# Antibody Fv design against KhpA

The target is the RNA-binding protein KhpA from Clostridia.

Target sequence: MEQLLLDIAKALVDYPDQVSVSSRMSEDGGMMVLELSVAPEDMGKVIGRNGKIARALRSVIKAASIHNSLRCTLEII

Starting Fv, numbered sequentially along each chain: VH: EVQLVESGGGLVQPGGSLRLSCAASGFTDDFDNAHWVRQAPGKGLEWVAGIDVDEDETYYADSVKGRFTISADTSKNTAYLQMNSLRAEDTAVYYCARHGENLPGQFAYWGQGTLVTVSS VL: DIQMTQSPSSLSASVGDRVTITCRASQDIHHWFAWYQQKPGKAPKLLISWATVLQSGVPSRFSGSGSGTDFTLTISSLQPEDFATYYCQQVRRLPTTFGQGTKVEIK

A model of the two together, with the target as the first chain:
């Protein structure tokens, strides 16, 4: 999941060398949280107009993890 | 040029109602969001309500929830704020705002404001 | 709710001075942060998005820095048109919240 998100985000941004993805568990342990970091200048490129790209990214992550024992979500930081 | 124009402000007694309008013009993008931000005289900014037209979702500050209703008519590029059960502390200039392209929650576009005075 | 605390509440400065305004969030908001300028009788104007990205048409003497909980707006050489009230805003969580404002006055 991390590598897939990393590859997609690098393709969307102007500063791909500043893209990083990390993961953590939610406080209750029931959800894996993927944290996407991009350059501030690229925030708009991963969020998109009215959040449409961010929602698409969340849908891709959800689809890629549909059979996992843990649910995944995305935070853009 | 892009423009937001508020209307509908005025003097109203406590417990009364007003309906504010925000007409958008000059935008090339769809009318997919609108927000209301108020400023009491001599005070700071307070976000009041927002609408995401694409997701059909409305959001409210706790101070107005249950009393105010935001809506939009996309055929007219206009947002509305229905204000019921008005209180003295609702006295403020009410700005219509829209977030910038790719700037969720960050308001690049503002109207001139319309004054609402709630006075007994 | 996320509280935004600006410092100072007001300051007096002369044309040409370097001015620094700070804002602290009560929890981590990463870069989900903006700065606004408001002149009397006018609507706020967005100056800086994503904590550090200067908006089109805003003079280069304005800059933003910080991430997480501590943010700074700097005016490198204050001009007469910069006397205004400045507001910070967090946009990570609804309700979006603003700092109480910093009034920059002529000395």
């Amino acid at each position: 999941m991390e590598q897939l998100l990393l590859d997609i985000a690098k393709a969307l941004v102007d500063y791909p060398d500043q893209v990083s993805v990390s993961s953590r568990m939610s406080e209750d342990g029931g959800m894996m949280v993927l944290e996407l970091s991009v350059a501030p200048e690229d925030m708009g490129k991963v969020i998109g107009r009215n959040g449409k790209i961010a929602r698409a990214l969340r849908s891709v992550i959800k689809a890629a993890s549909i059979h996992n024992s843990l649910r995944c979500t995305l935070e853009i930081i | 040029e892009v423009q937001l124009v508020e209307s509908g402000g005025g003097l109203v007694q406590p417990g009364g109602s007003l309906r504010l309008s925000c007409a958008a013009s000059g935008f090339t993008d769809d009318f997919d969001n609108a927000h209301w931000v108020r400023q009491a005289p001599g005070k700071g900014l307070e976000w009041v309500a927002g609408i995401d037209v694409d997701e059909d979702e409305t959001y409210y500050a706790d101070s107005v929830k249950g009393r105010f209703t935001i809506s939009a008519d996309t055929s007219k590029n206009t947002a509305y704020l229905q204000m019921n059960s008005l209180r003295a502390e609702d006295t403020a200039v009410y700005y219509c705002a829209r977030h910038g392209e790719n700037l969720p929650g960050q308001f690049a576009y503002w109207g001139q404001g319309t004054l609402v005075t709630v006075s007994s | 709710d996320i509280q935004m605390t600006q410092s100072p509440s007001s300051l007096s400065a002369s044309v040409g001075d370097r001015v620094t305004i700070t804002c602290r969030a009560s929890q981590d908001i990463h870069h989900w942060f903006a700065w606004y300028q408001q002149k009397p009788g006018k609507a706020p104007k967005l100056l800086i998005s994503w904590a550090t990205v200067l908006q089109s048409g805003v003079p280069s003497r304005f800059s933003g820095s910080g991430s997480g909980t501590d943010f700074t707006l700097t005016i490198s050489s204050l001009q007469p048109e910069d006397f205004a009230t400045y507001y910070c805003q967090q946009v990570r969580r609804l309700p979006t919240t603003f700092g109480q404002g910093t009034k920059v006055e002529i000395k």

All structures and binding effects here are computed predictions, and none has been tested experimentally.

## Trial 1: VH D32E + VL H30M

The predicted effect of VH D32E + VL H30M is strongly negative. In the starting design, VH D32 forms a salt bridge with target R49 and rests against N50, while VL H30 contacts target I77. Glutamate keeps the charge but reaches farther, which may suit this loop poorly. The variant yields no reliable model of the complex, so the cause is uncertain.

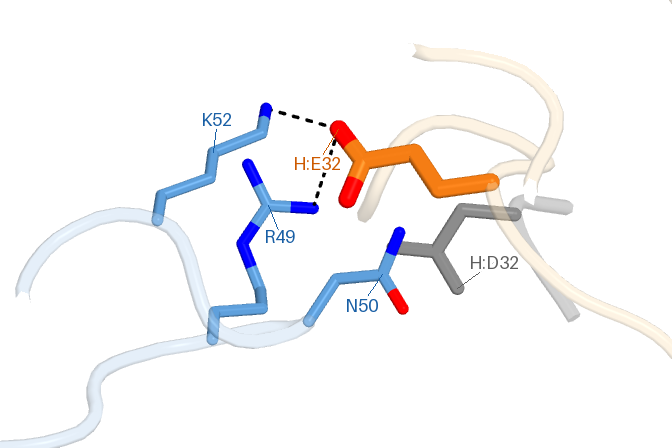
VH D32E beside target R49, N50 and K52, with the old side chain gray, the new one orange and target residues blue. These views use one predicted model apiece and draw its polar contacts as dashes; the description keeps to bonds found in a majority of the models.

## Trial 2: VH D52H + VL V53N

VH D52H + VL V53N also has a strongly negative predicted effect. VH D52 hydrogen-bonds to target N50, and VL V53 lies against target P40 and E41. The substitutions replace a small acid with a ring and make a nonpolar contact polar. Either could be costly, but the variant cannot be placed reliably on the target.

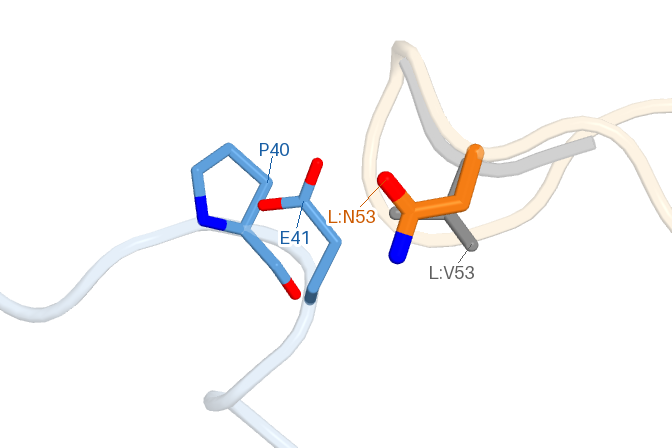
VL V53N with target P40 and E41.

## Trial 3: VH N102Y + VL T52V

With VH N102Y + VL T52V, the predicted effect is positive. VH position 102 loses its hydrogen bond to the target R49 backbone, but tyrosine lies across G44, G48 and R49, where the glycines leave room for a flat ring. VL V52 makes a nonpolar contact with target P40, which threonine only grazed.

Elsewhere, VH E101 gains a salt bridge to target R49, and VH D54 loses its hydrogen bond to N50. Both substitutions enter the best design so far.

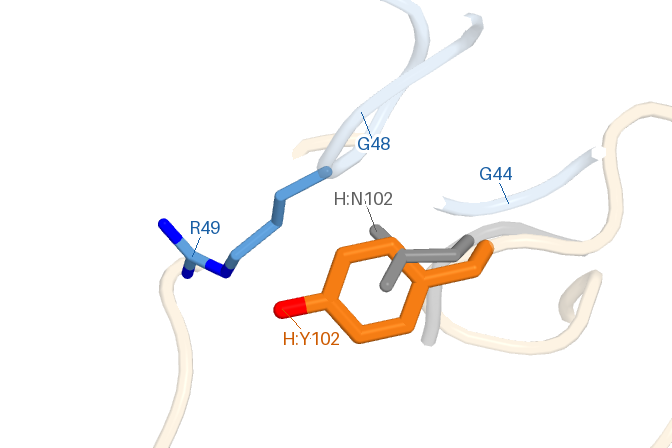
VH N102Y with target G44, G48 and R49.

## Trial 4: VH Y102H + VL W32Y

Against the new best design, VH Y102H + VL W32Y has a negative predicted effect. VH H102 hydrogen-bonds to the target G44 backbone but gives up G48 and R49, and VH E101 also loses R49. VL Y32 keeps tryptophan's contacts with target M43, I47 and I76, including the backbone hydrogen bond to I76. Smaller rings may cover these surfaces less well.

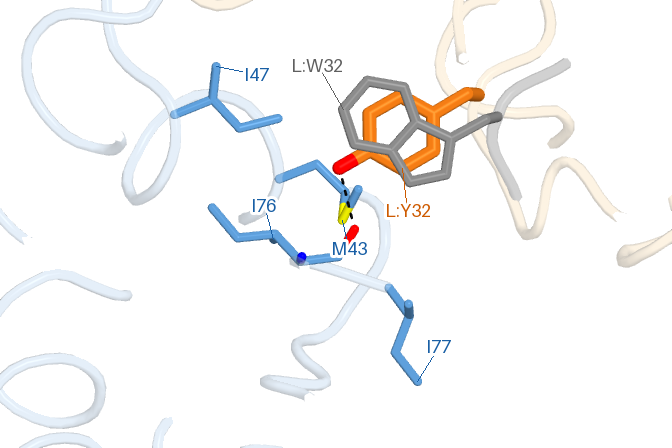
VL W32Y with target M43, I47, I76 and I77.

## Trial 5: VH D52S + VL V52M

The predicted effect of VH D52S + VL V52M is neutral, so neither is kept. VH D52 only brushes target N50 and R55 at this stage, which may explain why serine is tolerated without a lasting contact. VL M52 meets target P40 as valine does. VH H99 loses its hold on target N50 at no evident net cost.

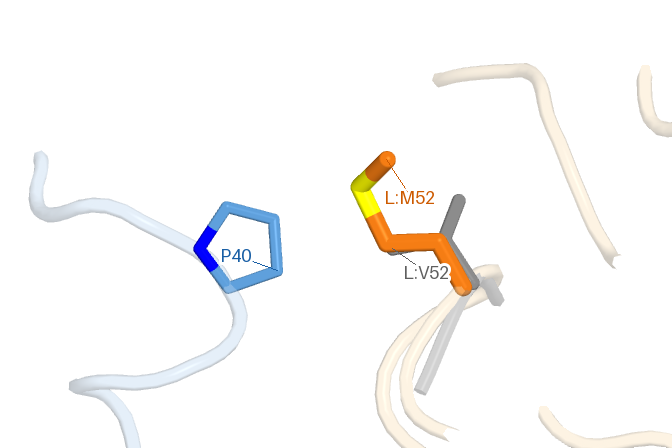
VL V52M with target P40.

## Trial 6: VH Y102D + VL R93K

VH Y102D + VL R93K is likewise predicted to be neutral and is set aside. VH D102 retains only G44 of tyrosine's target partners, and VL K93 drops arginine's marginal contact with target E75. VH H99 also loses target N50. The contacts do not explain the unchanged outcome, but a ring at VH 102 appears optional.

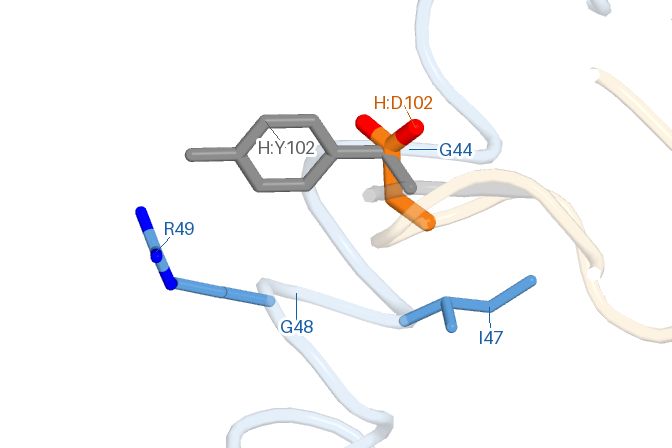
VH Y102D with target G44, I47, G48 and R49.

## Trial 7: VH L103N + VL H30Y

For VH L103N + VL H30Y, the predicted effect is positive. Neither leucine nor asparagine at VH 103 stays in contact with the target, so any influence is probably indirect. VL Y30 meets target I77 as histidine did, with a larger ring that may suit the nonpolar side chain.

VH D54 regains its hydrogen bond to target N50, and VL R92 adds one to the I76 backbone. The pair is carried forward, with their separate contributions unknown.

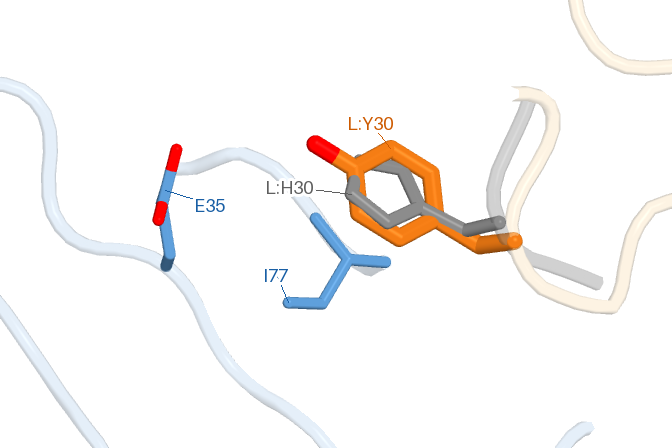
VL H30Y with target E35 and I77.

## Trial 8: VL Y30W + VL W32I

Combining VL Y30W + VL W32I gives a strongly negative predicted effect and no dependable binding mode. Isoleucine lacks both the broad ring that VL W32 sets against target M43, I47 and I76 and a side-chain donor for the I76 backbone. That loss is a plausible cause, though tryptophan may also be too bulky in place of VL Y30 beside target I77.

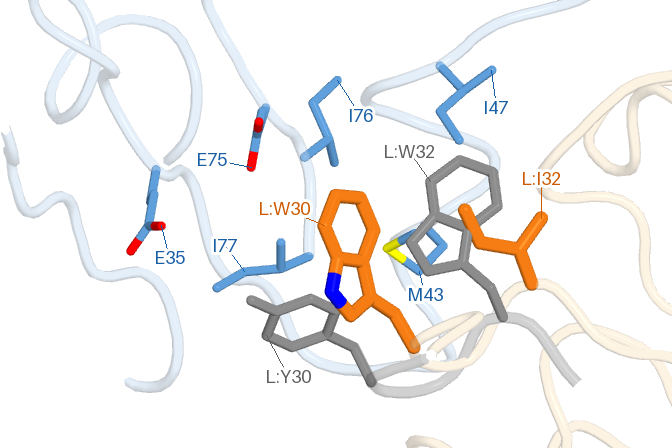
VL Y30W and VL W32I with target E35, M43, I47, E75, I76 and I77.

## Trial 9: VH Y102Q + VL W50V

The predicted effect is strongly negative for VH Y102Q + VL W50V, whose position on the target is unresolved. VH Y102 covers target G44, G48 and R49, while VL W50 spans target P40, M43 and I47. Because VH 102 tolerated aspartate in trial 6, suspicion falls on valine, which is probably too small to cover that nonpolar patch.

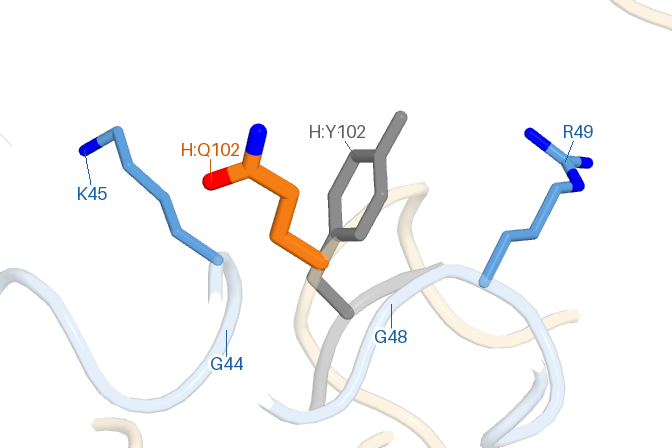
VH Y102Q with target G44, K45, G48 and R49.

## Trial 10: VH E101D + VH P104Y

VH E101D + VH P104Y has a positive predicted effect. The shorter VH D101 still touches target R49 but loses the salt bridge. Where proline met only target I47, VH Y104 reaches I47, N50 and G51, plausibly filling space along the loop.

VH D52 and D54 gain salt bridges to target R55, and VH D32 gains a backbone hydrogen bond with N50, while VH Y102 withdraws from G48 and R49. Both substitutions join the best design so far.

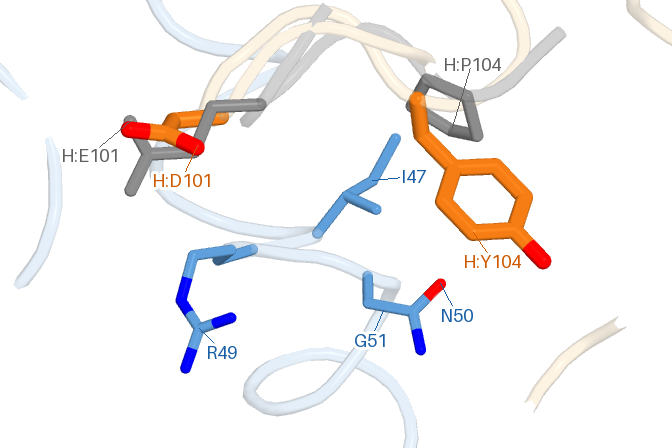
VH E101D and VH P104Y with target I47, R49, N50 and G51.

## Trial 11: VH D32W + VH E55Q

Relative to that design, the predicted effect of VH D32W + VH E55Q is negative. The new side chains still touch the target, but VH 32 loses its salt bridge to R49 and VH 55 its bridge to R55. VH D52 and D54 lose their R55 bridges too, and VH 32 and H99 their hydrogen bonds with N50. Contact alone seems a poor replacement for charge pairing here.

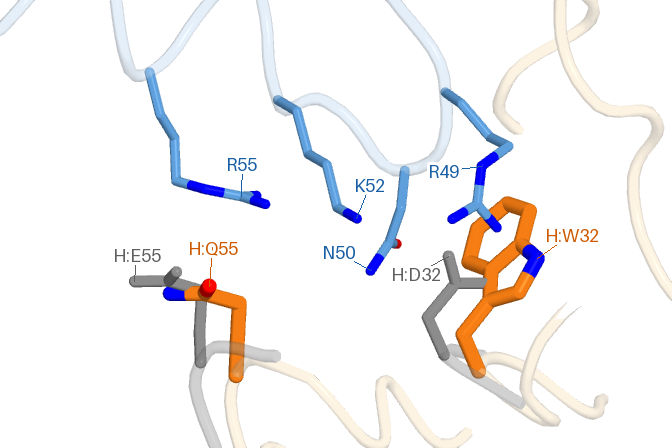
VH D32W and VH E55Q with target R49, N50, K52 and R55.

## Trial 12: VH D29G + VH Y102D

VH D29G + VH Y102D comes out neutral in its predicted effect and is not adopted. The contact of VH 29 with target R49 fades, as does that of VH 102 with target G44. The other contacts hold, suggesting that both side chains are now peripheral.

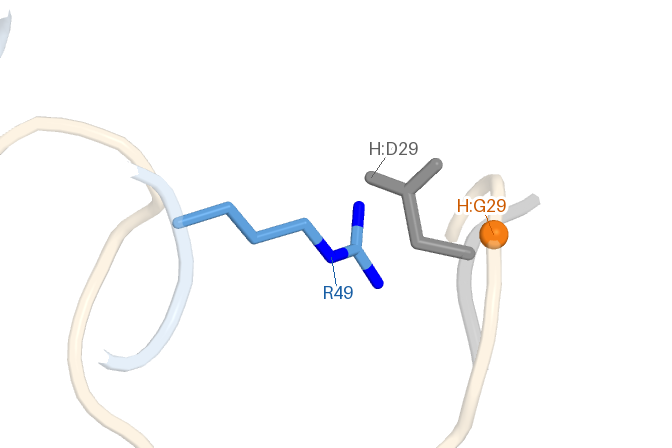
VH D29G with target R49.

## Trial 13: VH D101K + VL Y30R

A negative predicted effect follows from VH D101K + VL Y30R. Lysine only skims target R49, which VH D101 contacted, and brings positive charge toward a basic loop. VL R30 keeps target I77 and adds a salt bridge to E75, but VL R92 loses its hydrogen bond to the I76 backbone and VH H99 loosens against N50. The new bridge apparently does not offset these changes.

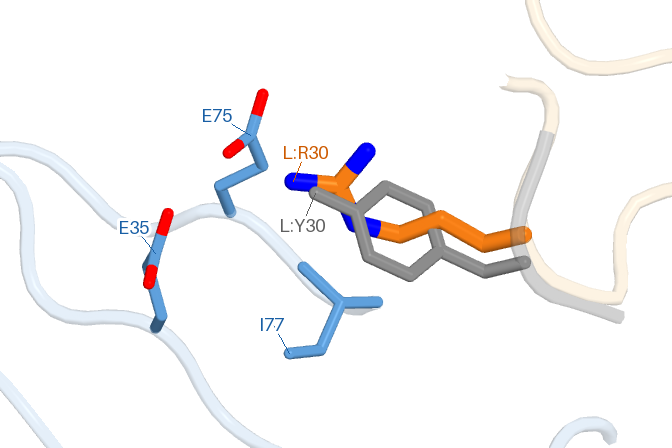
VL Y30R with target E35, E75 and I77.

## Trial 14: VH Y104E + VL R93Y

The predicted effect of VH Y104E + VL R93Y is strongly negative. VH E104 keeps target I47 and N50 and trades tyrosine's packing against G51 for a hydrogen bond to its backbone. VL Y93 loses arginine's faint contact with target E75. These modest changes do not explain so large a drop, though a charge beside I47 may be costly.

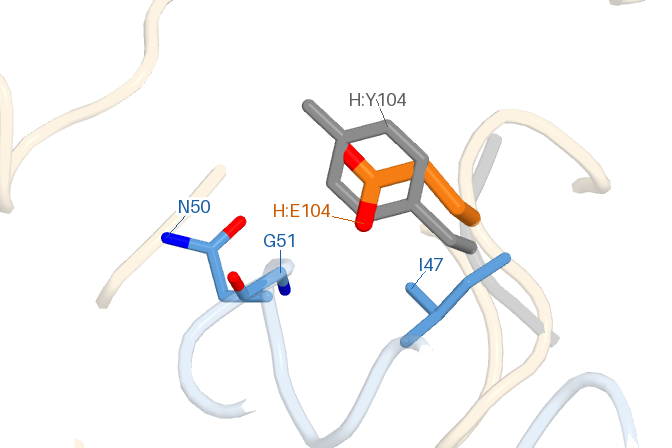
VH Y104E with target I47, N50 and G51.

## Trial 15: VH D32S + VL Y30R

For VH D32S + VL Y30R, the predicted effect is strongly negative. Serine still touches target N50 but loses aspartate's backbone hydrogen bond there and its salt bridge to R49. VL R30 again contacts target I77 and pairs with E75, while VL R92 again loses its bond to I76. The drop exceeds that of trial 13, suggesting that the acid at VH 32 matters more than the one at VH 101.

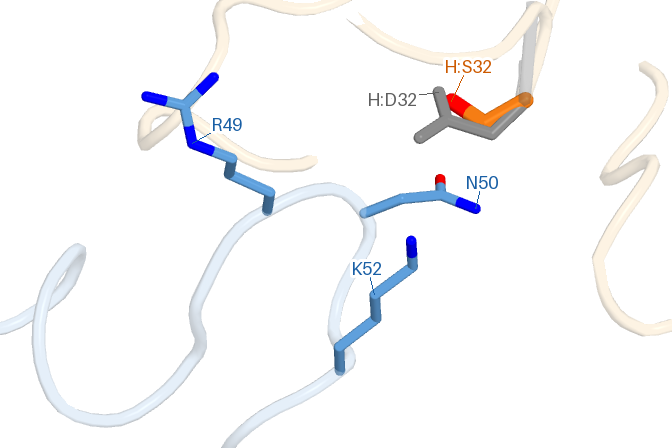
VH D32S with target R49, N50 and K52.

## Trial 16: VH D32I + VH Y104D

VH D32I + VH Y104D gives a negative predicted effect. Isoleucine stays against target N50 but cannot pair with R49, and VH D104 reduces tyrosine's broad coverage to a glancing contact with target I47. VH 32, D52, D54 and H99 all lose hydrogen bonds with target N50, so disruption of this polar network may contribute.

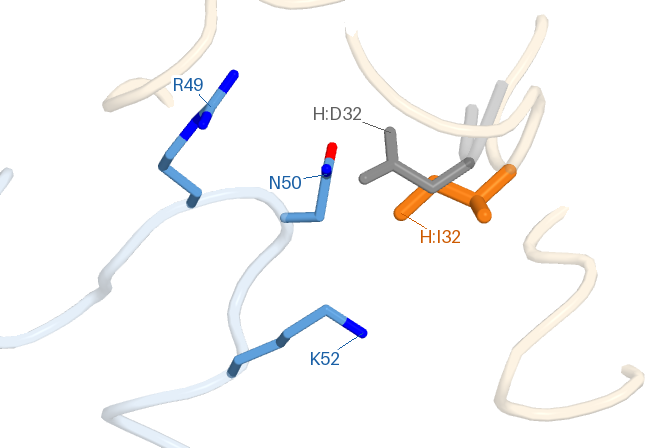
VH D32I with target R49, N50 and K52.

## Trial 17: VH D101A + VH Y104R

With VH D101A + VH Y104R, the predicted effect is strongly negative. Alanine leaves VH 101 only fleeting contact with target R49 and its neighbors. VH R104 keeps target I47 and G51 and hydrogen-bonds to the N50 backbone, but sits close to R55. Repulsion between the arginines, with one less acid nearby, is a likely contributor.

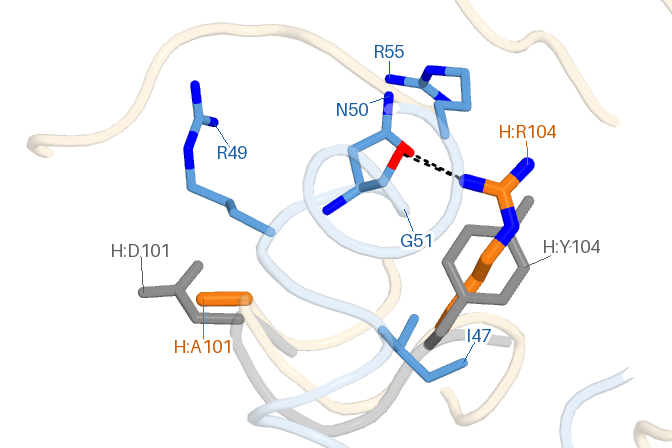
VH Y104R and VH D101A with target I47, R49, N50, G51 and R55.

## Trial 18: VH D32S + VH H99A

The predicted effect of VH D32S + VH H99A is negative. VH S32 keeps the backbone hydrogen bond with target N50 this time but again lacks the R49 salt bridge. Alanine removes the hydrogen bond and packing between VH H99 and target N50. VH Y104 also slips from N50 and G51, suggesting a looser grip on the loop even though VH Y102 regains G48 and R49.

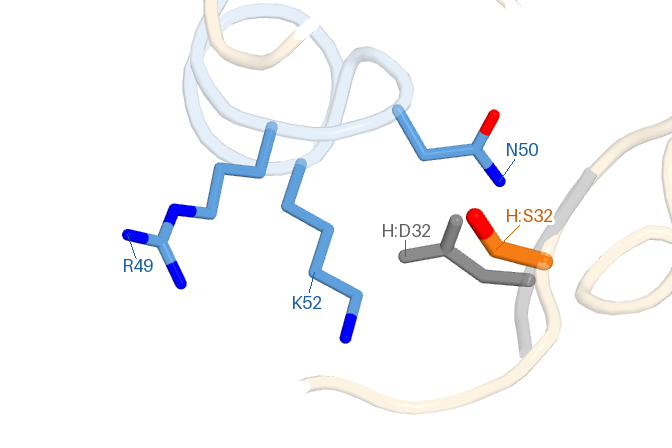
VH D32S with target R49, N50 and K52.

## Final design

The best design overall comes from trial 10 and carries VH E101D + N102Y + L103N + P104Y and VL H30Y + T52V. Its interface is modeled with confidence, and its predicted binding is far better than that of the starting Fv.

Final sequence: VH: EVQLVESGGGLVQPGGSLRLSCAASGFTDDFDNAHWVRQAPGKGLEWVAGIDVDEDETYYADSVKGRFTISADTSKNTAYLQMNSLRAEDTAVYYCARHGDYNYGQFAYWGQGTLVTVSS VL: DIQMTQSPSSLSASVGDRVTITCRASQDIYHWFAWYQQKPGKAPKLLISWAVVLQSGVPSRFSGSGSGTDFTLTISSLQPEDFATYYCQQVRRLPTTFGQGTKVEIK

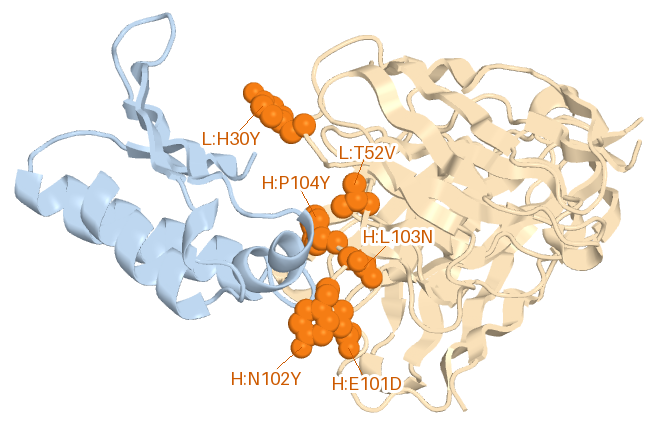
The final complex, with the target pale blue, the binder pale orange and side chains that differ from the start as orange spheres.

## What the predictions favor against KhpA

Around target R49, N50, K52 and R55, the predictions favor acids and hydrogen-bonding groups. VH D32 pairs with R49, VH D52, D54 and E55 engage R55, and VH D54 also reaches K52. VH D52, D54 and H99 hydrogen-bond to N50. Every variant replacing VH D32 fares worse, even with glutamate, although each carries a second substitution.

The nonpolar surface favors large aromatics: VL W32 and W50 over target M43 and I47, VH Y104 along I47, N50 and G51, and VL Y30 against I77. VL V52 and V53 supply small nonpolar contacts at target P40. At the target's C-terminal strand, VL W32 and R92 bond to the I76 backbone, and VL R92 pairs with E75. VH 29 and 102 appear more tolerant.

The predictions argue against small aliphatic replacements for the VL tryptophans, either charge at VH 104, and new positive charge near target R49 or R55. An added salt bridge or hydrogen bond is not enough to favor a design that gives up aromatic coverage or existing polar contacts.